A threonine in a surface loop of the ribosomal silencing factor RsfS, from a Clostridiales bacterium, was the most distinctive residue of this site: the starting minibinder reached its side chain or backbone from two helices. All structures and binding effects described here were computed, and none were measured.

Target sequence: MTTKQIAKTALNAVLDRKAADIALLRVTKLTTLADYYIICTGSSNTQLRAISDAVDEALSKKYGLEPKSVEGYRSASWILQDYGSVIVHIFKDDARQFYDLERLWADAQKLDVEAFLASTDAEEEDADA

Starting binder sequence: SEEELIREARPEIRKLLPPIRPGGGPASYFENVIKRHEELVEELKAEGDDSEEQKMKIALLEKDIETYKEVLEKIREYER

Predicted complex (target, then binder):
Amino acid sequence: MTTKQIAKTALNAVLDRKAADIALLRVTKLTTLADYYIICTGSSNTQLRAISDAVDEALSKKYGLEPKSVEGYRSASWILQDYGSVIVHIFKDDARQFYDLERLWADAQKLDVEAFLASTDAEEEDADA
Amino acid sequence: SEEELIREARPEIRKLLPPIRPGGGPASYFENVIKRHEELVEELKAEGDDSEEQKMKIALLEKDIETYKEVLEKIREYER
């Protein structure tokens, strides 16, 4: 699978769980850690965990891909789910506004989620090597 | 070119970085990432390789460290 396929699958999972304010950032030029950040908001600790579980299940079933780490799952104020080239950040609203990761990565290209999901998978083949 | 150097350096950095130790939440995640990056920077500098490829790896790692320290500072402010 490619990095873009991973990101698409994670995005579909957060959408299916009705995550709010979904942001997709291309961070390739800004960090060595990942190519995409997916940032979204859940309304309750239960919904954050459900979003996290949905992402994990979708990537496991579709690609056999497990996260390298999942942080903050128990407290469910900020869940960080690291798949290497894609990192998913799931926030409660107050935590999201306080940390404001989008400001720290303001130079990142903010991608249109619907256009990204509709695009072909071929663009990110080199990122998986 | 710079873009080409970045493209080649990123997968090498990812292979050289040790696994992140689990647990502790997002603060622990970034503390471990910073430590891991700092250790790799010291290893690369100790090699004495002045090539543009090596310099690019060090620069990318150092930029990452700076960004992640900002994230950690935000986390510490939230917890205060």
């Amino acid at each position: 699978m490619t990095t873009k396929q991973i990101a698409k699958t994670a995005l579909n999972a957060v959408l299916d769980r009705k995550a709010a304010d979904i942001a997709l950032l291309r961070v390739t030029k800004l960090t060595t850690l990942a190519d995409y950040y997916i940032i979204c908001t859940g309304s309750s600790n239960t919904q954050l965990r459900a979003i996290s579980d949905a992402v994990d299940e979708a990537l496991s079933k579709k690609y056999g891909l497990e996260p390298k780490s999942v942080e903050g799952y128990r407290s469910a104020s900020w869940i960080l789910q690291d798949y290497g080239s894609v990192i998913v950040h799931i926030f409660k609203d107050d935590a999201r506004q306080f940390y404001d990761l989008e400001r720290l990565w303001a130079d990142a290209q903010k991608l249109d989620v619907e256009a990204f999901l509709a695009s072909t998978d071929a663009e990110e083949e080199d990122a998986d090597a | 070119s710079e873009e080409e150097l970045i493209r080649e350096a990123r997968p090498e950095i990812r292979k050289l970085l040790p696994p992140i130790r689990p647990g502790g939440g997002p603060a622990s995640y970034f503390e471990n990432v910073i430590k891991r990056h700092e250790e790799l920077v010291e290893e690369l500098k100790a090699e004495g390789d002045d090539s543009e490829e090596q310099k690019m790896k060090i620069a990318l790692l150092e930029k990452d460290i700076e960004t992640y320290k900002e994230v950690l500072e935000k986390i510490r402010e939230y917890e205060r």

That threonine was the target's Thr32. Each candidate mutated the current lead, initially the starting binder.

## Candidate 1: Thr67

Methionine replaced the binder's Thr67, which rested against the target's Trp105 from helix 3. Predicted binding was essentially unchanged, so the lead stayed. Methionine kept that partner and found no other.

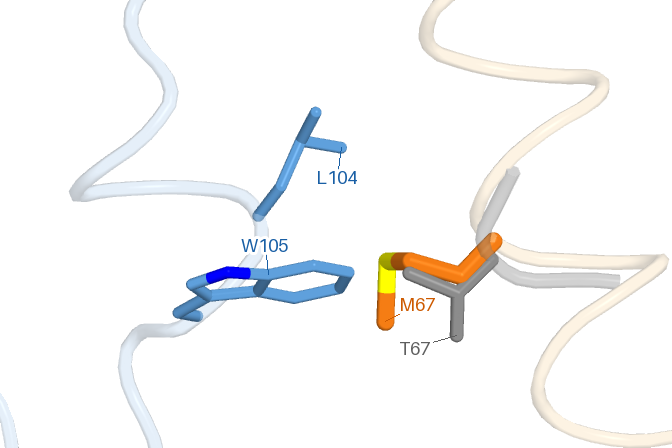
Methionine (orange) in place of Thr67 (gray), with the target's Leu104 and Trp105 (blue). These views use one predicted model apiece and draw its polar contacts as dashes; a bond that most other predictions lack is treated as absent in the text.

## Candidate 2: Arg21

Serine took the place of Arg21, a binder loop residue grazing the target's Glu71. Neither gain nor loss was predicted. Serine made no lasting contact, suggesting that arginine had contributed little.

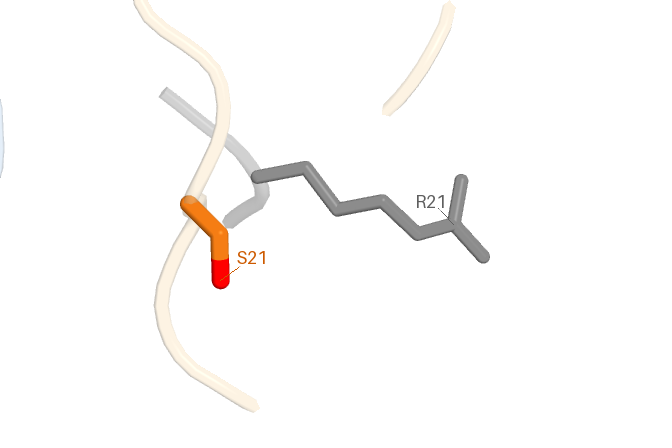
Serine in place of Arg21, with no target residue close enough to draw.

## Candidate 3: Pro11 and Arg21

Serine replaced Pro11, which had no stable target contact, and tyrosine replaced Arg21, near the target's Glu71. Expected binding stayed level. Both new side chains remained peripheral, tyrosine only brushing Glu71.

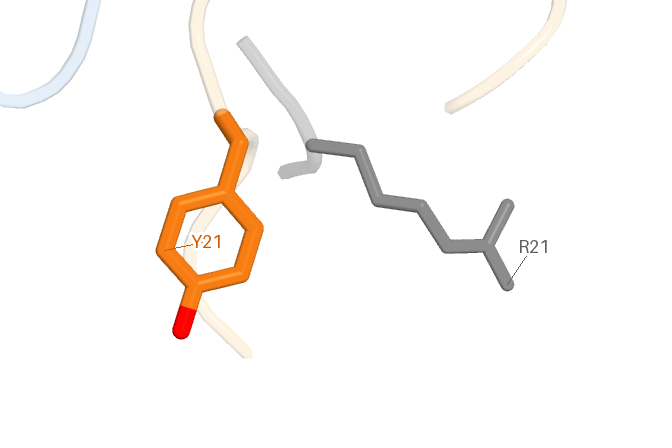
Tyrosine in place of Arg21, with no target residue within drawing range.

## Candidate 4: Lys74

In helix 3, glutamine replaced Lys74, which leaned on the target's Tyr99. The prediction hardly moved. Glutamine only skimmed that ring and its neighbours, so the packing seemed dispensable.

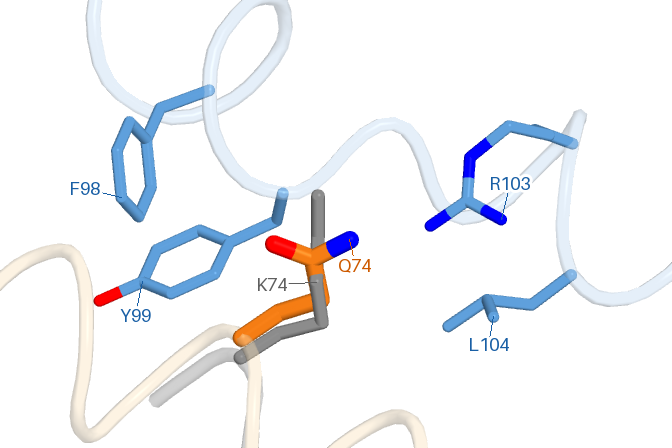
Glutamine in place of Lys74, near the target's Phe98, Tyr99, Arg103 and Leu104.

## Candidate 5: Arg14

Methionine replaced Arg14 in helix 1, which hydrogen-bonded to the target's Thr32 backbone and formed a salt bridge with its Asp35. Binding was predicted to be similar. Both interactions vanished, but new contacts elsewhere, including a salt bridge from binder Glu3 to target Lys29, may have compensated.

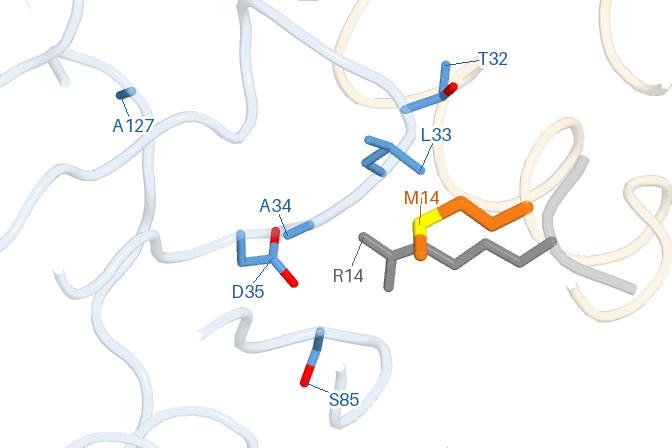
Methionine in place of Arg14, near the target's Thr32, Leu33 and Asp35.

## Candidate 6: Gly24 and Tyr29

Serine replaced Gly24, which grazed the target's Glu71, and glutamine replaced Tyr29 in helix 2. The tyrosine lay across the target's Glu71, Leu80 and Asp82, hydrogen-bonding to the last.

This candidate was expected to be a weaker binder and was dropped. No reliable binding arrangement emerged. Losing the ring or restricting the glycine-rich loop could each have been responsible.

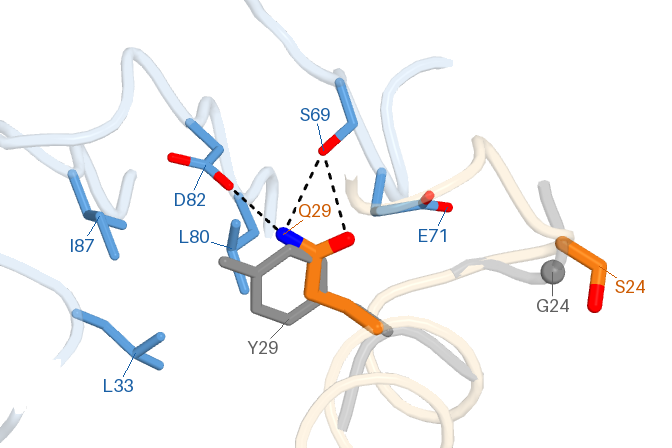
Glutamine in place of Tyr29 and serine in place of Gly24, near the target's Glu71, Leu80 and Asp82.

## Candidate 7: Ile20 and Tyr78

Valine replaced Ile20, which brushed the target's Asp82, and phenylalanine replaced Tyr78, which lay against its Phe98 and Tyr99. With no clear predicted change, the starting binder remained the lead. Valine stayed peripheral and phenylalanine kept both aromatic partners, so the hydroxyl appeared optional here.

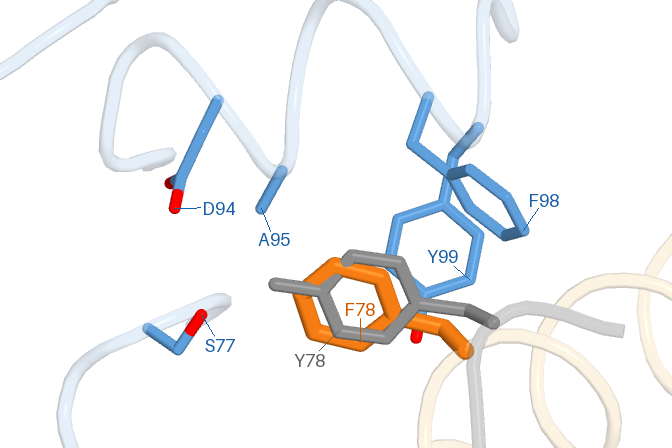
Phenylalanine in place of Tyr78, beside the target's Phe98 and Tyr99.

## Candidate 8: Pro26 and Tyr29

Arginine replaced Pro26, which sat against the target's Glu71 and Trp78, and glycine replaced Tyr29, the ring covering its Leu80. A large predicted loss ruled out the pair. The binder's placement became uncertain, perhaps because two packing side chains were gone and glycine destabilizes helices. Neither mutation was tested alone.

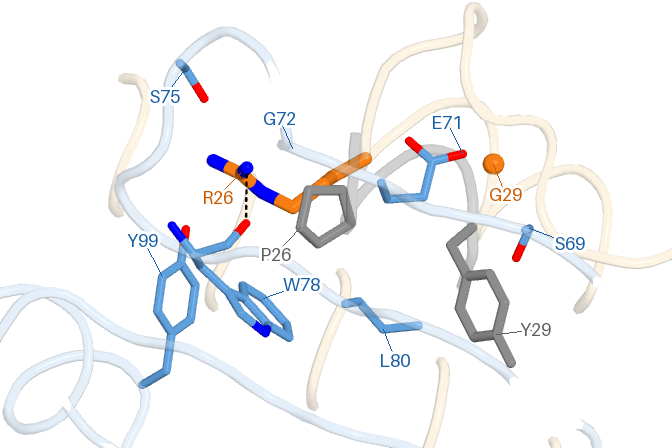
Arginine in place of Pro26 and glycine in place of Tyr29, near the target's Glu71, Trp78 and Leu80.

## Candidate 9: His37 and Thr67

Arginine replaced His37 in helix 2, which only just reached the target's Thr32, and methionine again replaced Thr67, beside its Trp105. The result was a large predicted gain, and this became the current lead.

Arg37 hydrogen-bonded to the target's Thr32, while Met67 touched its Leu30 as well as Trp105. Methionine alone had been neutral, which pointed to arginine's longer reach, possibly in cooperation with methionine.

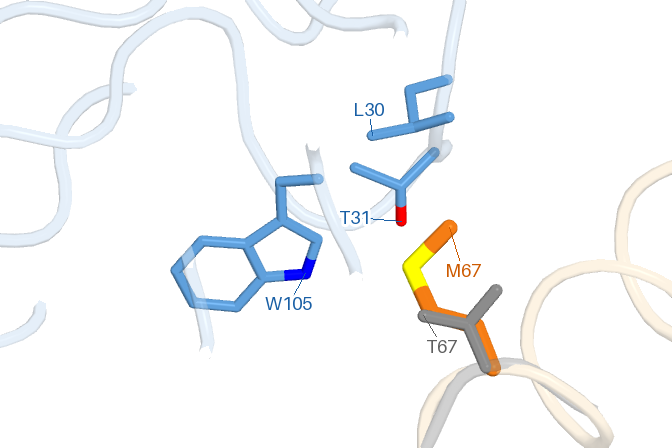
Methionine in place of Thr67, with the target's Leu30, Thr31 and Trp105.

## Candidate 10: Ile20 and Arg21

Valine replaced Ile20, which skimmed the target's Lys68 and Ser69, and serine replaced Arg21, now without a stable partner. The pair was expected to give a stronger binder and was carried forward.

Ser21 settled against the target's Ser69 and hydrogen-bonded to its Glu71. Smaller side chains may have let the loop approach the target's strand, though both mutations had appeared in neutral candidates on the starting binder.

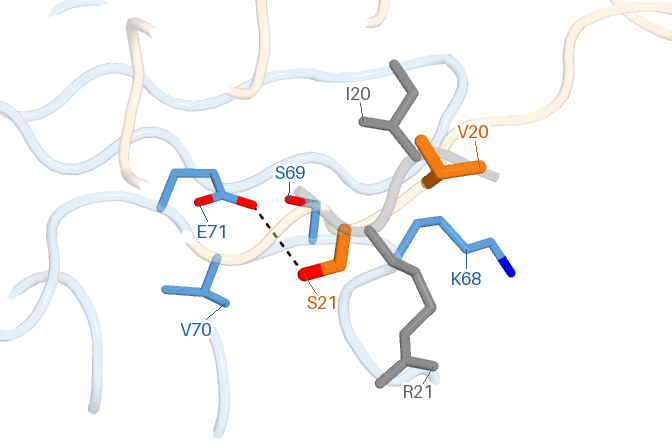
Serine in place of Arg21 and valine in place of Ile20, along the target's Lys68, Ser69 and Glu71.

## Candidate 11: Arg10

Asparagine replaced Arg10 in helix 1, which hydrogen-bonded to the target's backbone at Thr28, Thr31 and Ala34 and paired with its Asp35. A predicted loss left the lead in place. Asparagine kept the bonds to Thr28 and Thr31 but lost Ala34 and the salt bridge, suggesting that length and charge mattered.

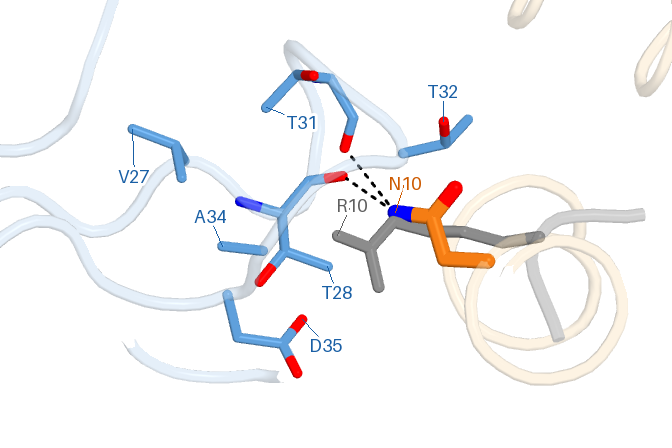
Asparagine in place of Arg10, near the target's Thr28, Thr31, Ala34 and Asp35.

## Candidate 12: Gly23

Alanine replaced Gly23, whose backbone hydrogen-bonded to the target's Glu71. The candidate was expected to be a weaker binder and was set aside. That bond survived, but the binder's Pro19 and Ser21 lost contacts, so the added methyl group may have reshaped the loop.

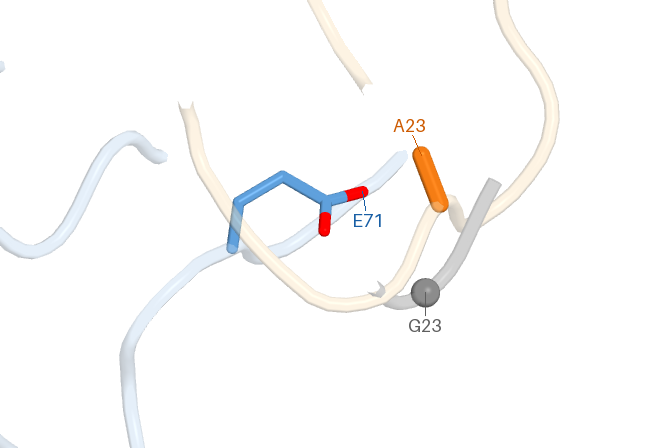
Alanine in place of Gly23, beside the target's Glu71.

## Candidate 13: Phe30

Tyrosine replaced Phe30 in helix 2, which nestled against the target's Trp78 and Leu80. The predicted loss was large, and phenylalanine stayed.

Tyrosine kept the packing and added a hydrogen bond to the target's His89, but the binder's Arg10, Arg14 and Tyr78 lost hydrogen bonds. Accommodating a hydroxyl in this greasy patch probably disturbed the wider fit.

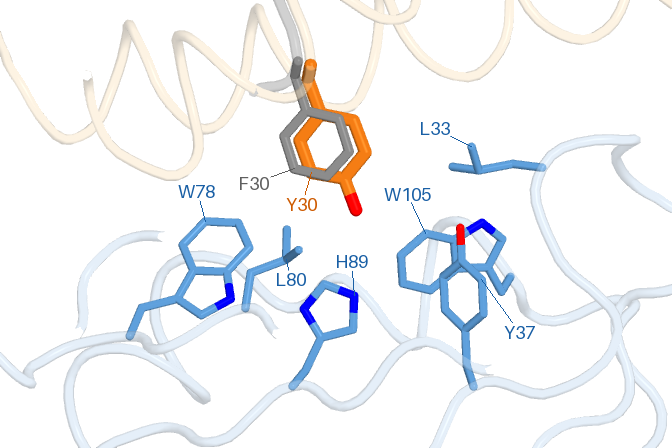
Tyrosine in place of Phe30, among the target's Trp78, Leu80 and His89.

## Candidate 14: Asn32

Alanine replaced the binder's Asn32, a helix 2 residue with no lasting target contact. A predicted gain made this the current lead.

The contacts did not explain it: alanine made none, and some nearby were lost, including Ser21's hydrogen bond to the target's Glu71. Alanine favors helices more than asparagine does and may have steadied the fold.

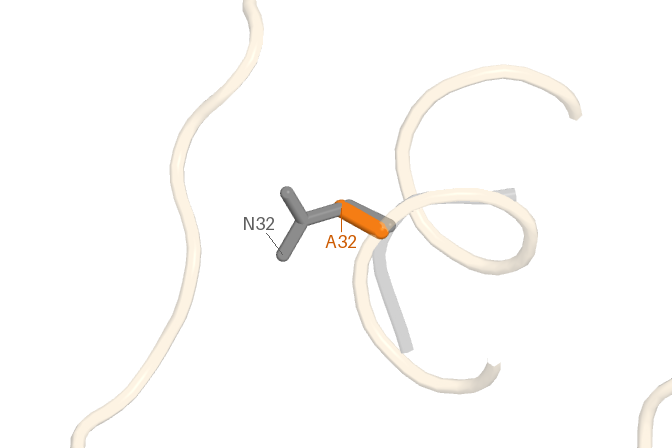
Alanine in place of Asn32, with no target residue near enough to show.

## Candidate 15: Arg14 and Tyr68

Phenylalanine replaced both Arg14, now hydrogen-bonded to the target's backbone at Thr32, Leu33 and Gly84, and Tyr68, hydrogen-bonded to its Thr31 and Tyr37. A loss was predicted, and neither mutation was kept.

Both rings packed against the target's Leu33 but could not supply those bonds. Methionine had been tolerated at position 14 earlier, so Tyr68's hydroxyl may have mattered more, although no candidate isolated it.

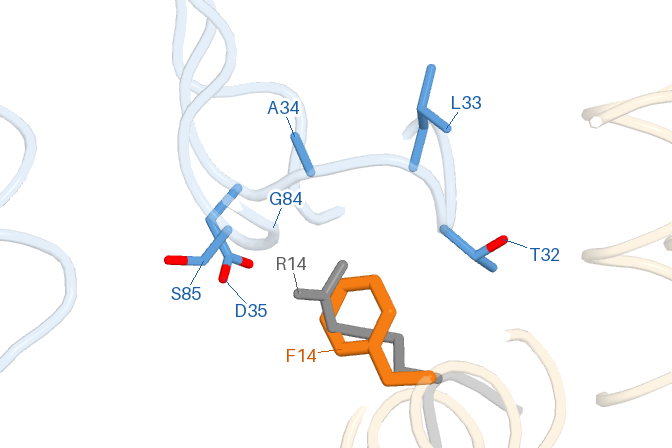
Phenylalanine in place of Arg14, near the target's Thr32, Leu33 and Gly84.

## Candidate 16: Asp64

Phenylalanine replaced Asp64 in helix 3, which hydrogen-bonded to the target's Thr31 and Thr32. This candidate was expected to be a much weaker binder and was discarded. The ring made only glancing contact, and the binder's Arg10 changed partners. The threonine loop apparently needed a compact hydrogen-bond acceptor here.

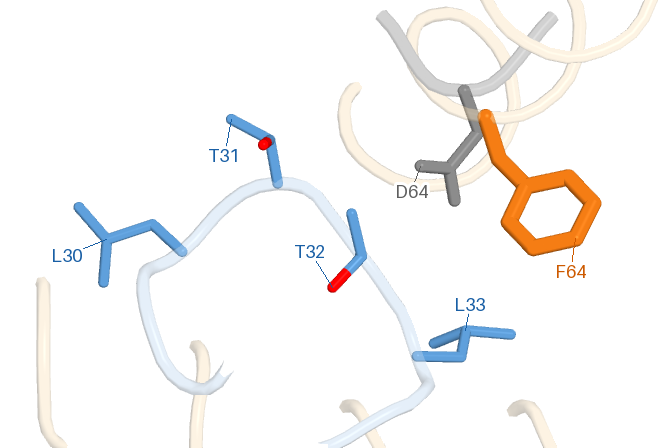
Phenylalanine in place of Asp64, beside the target's Thr31, Thr32 and Leu33.

## Candidate 17: Ile13 and Tyr78

Glutamine replaced Ile13, which rested on the target's Thr32, and isoleucine replaced Tyr78, which touched its Ala95, Phe98 and Tyr99 and hydrogen-bonded to Asp94. The lead stood, as the pair brought a large predicted loss.

The binder shifted. Gln13 bonded to the target's Leu33 backbone, Ile78 kept only the aromatic partners, and the binder's Arg10 lost its hold on target Thr28 and Thr31. Either mutation could have caused the slip.

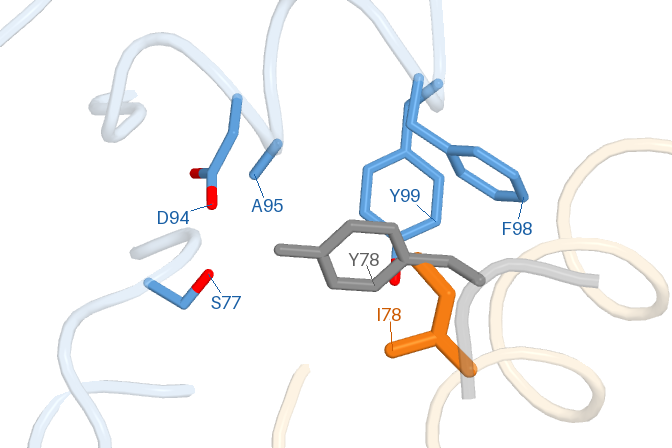
Isoleucine in place of Tyr78, near the target's Asp94, Ala95, Phe98 and Tyr99.

## What the target wants

Candidate 14 was the best overall, carrying Val20, Ser21, Ala32, Arg37 and Met67. Its interface was modelled with confidence, and it was expected to be a much stronger binder than the start.

Final binder sequence: SEEELIREARPEIRKLLPPVSPGGGPASYFEAVIKRREELVEELKAEGDDSEEQKMKIALLEKDIEMYKEVLEKIREYER

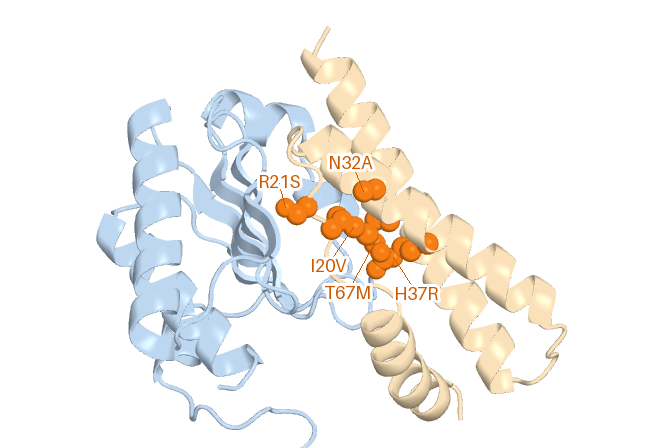
The final complex, with the target pale blue, the binder pale orange and changed side chains as orange spheres.

At the target's Thr28 to Asp35 loop, the predictions favored polar partners: long, positive side chains at binder positions 10 and 37 and a compact acceptor at 64. They tentatively favored keeping the binder's Ile13 and the hydroxyl of its Tyr68.

Over the target's Trp78 and Leu80, they favored a nonpolar ring at binder position 30, probably alongside Pro26 and Tyr29. Near its Glu71, they favored glycine at binder position 23 and small residues at 20 and 21. The target's Phe98 and Tyr99 accepted either tyrosine or phenylalanine at binder position 78, while Met67 covered its Trp105. Away from the interface, helix-friendly alanine suited binder position 32.

The changes to avoid, by these predictions, were shortening and neutralizing Arg10, enlarging Gly23, adding a hydroxyl to Phe30, and putting a bulky nonpolar ring in place of Asp64.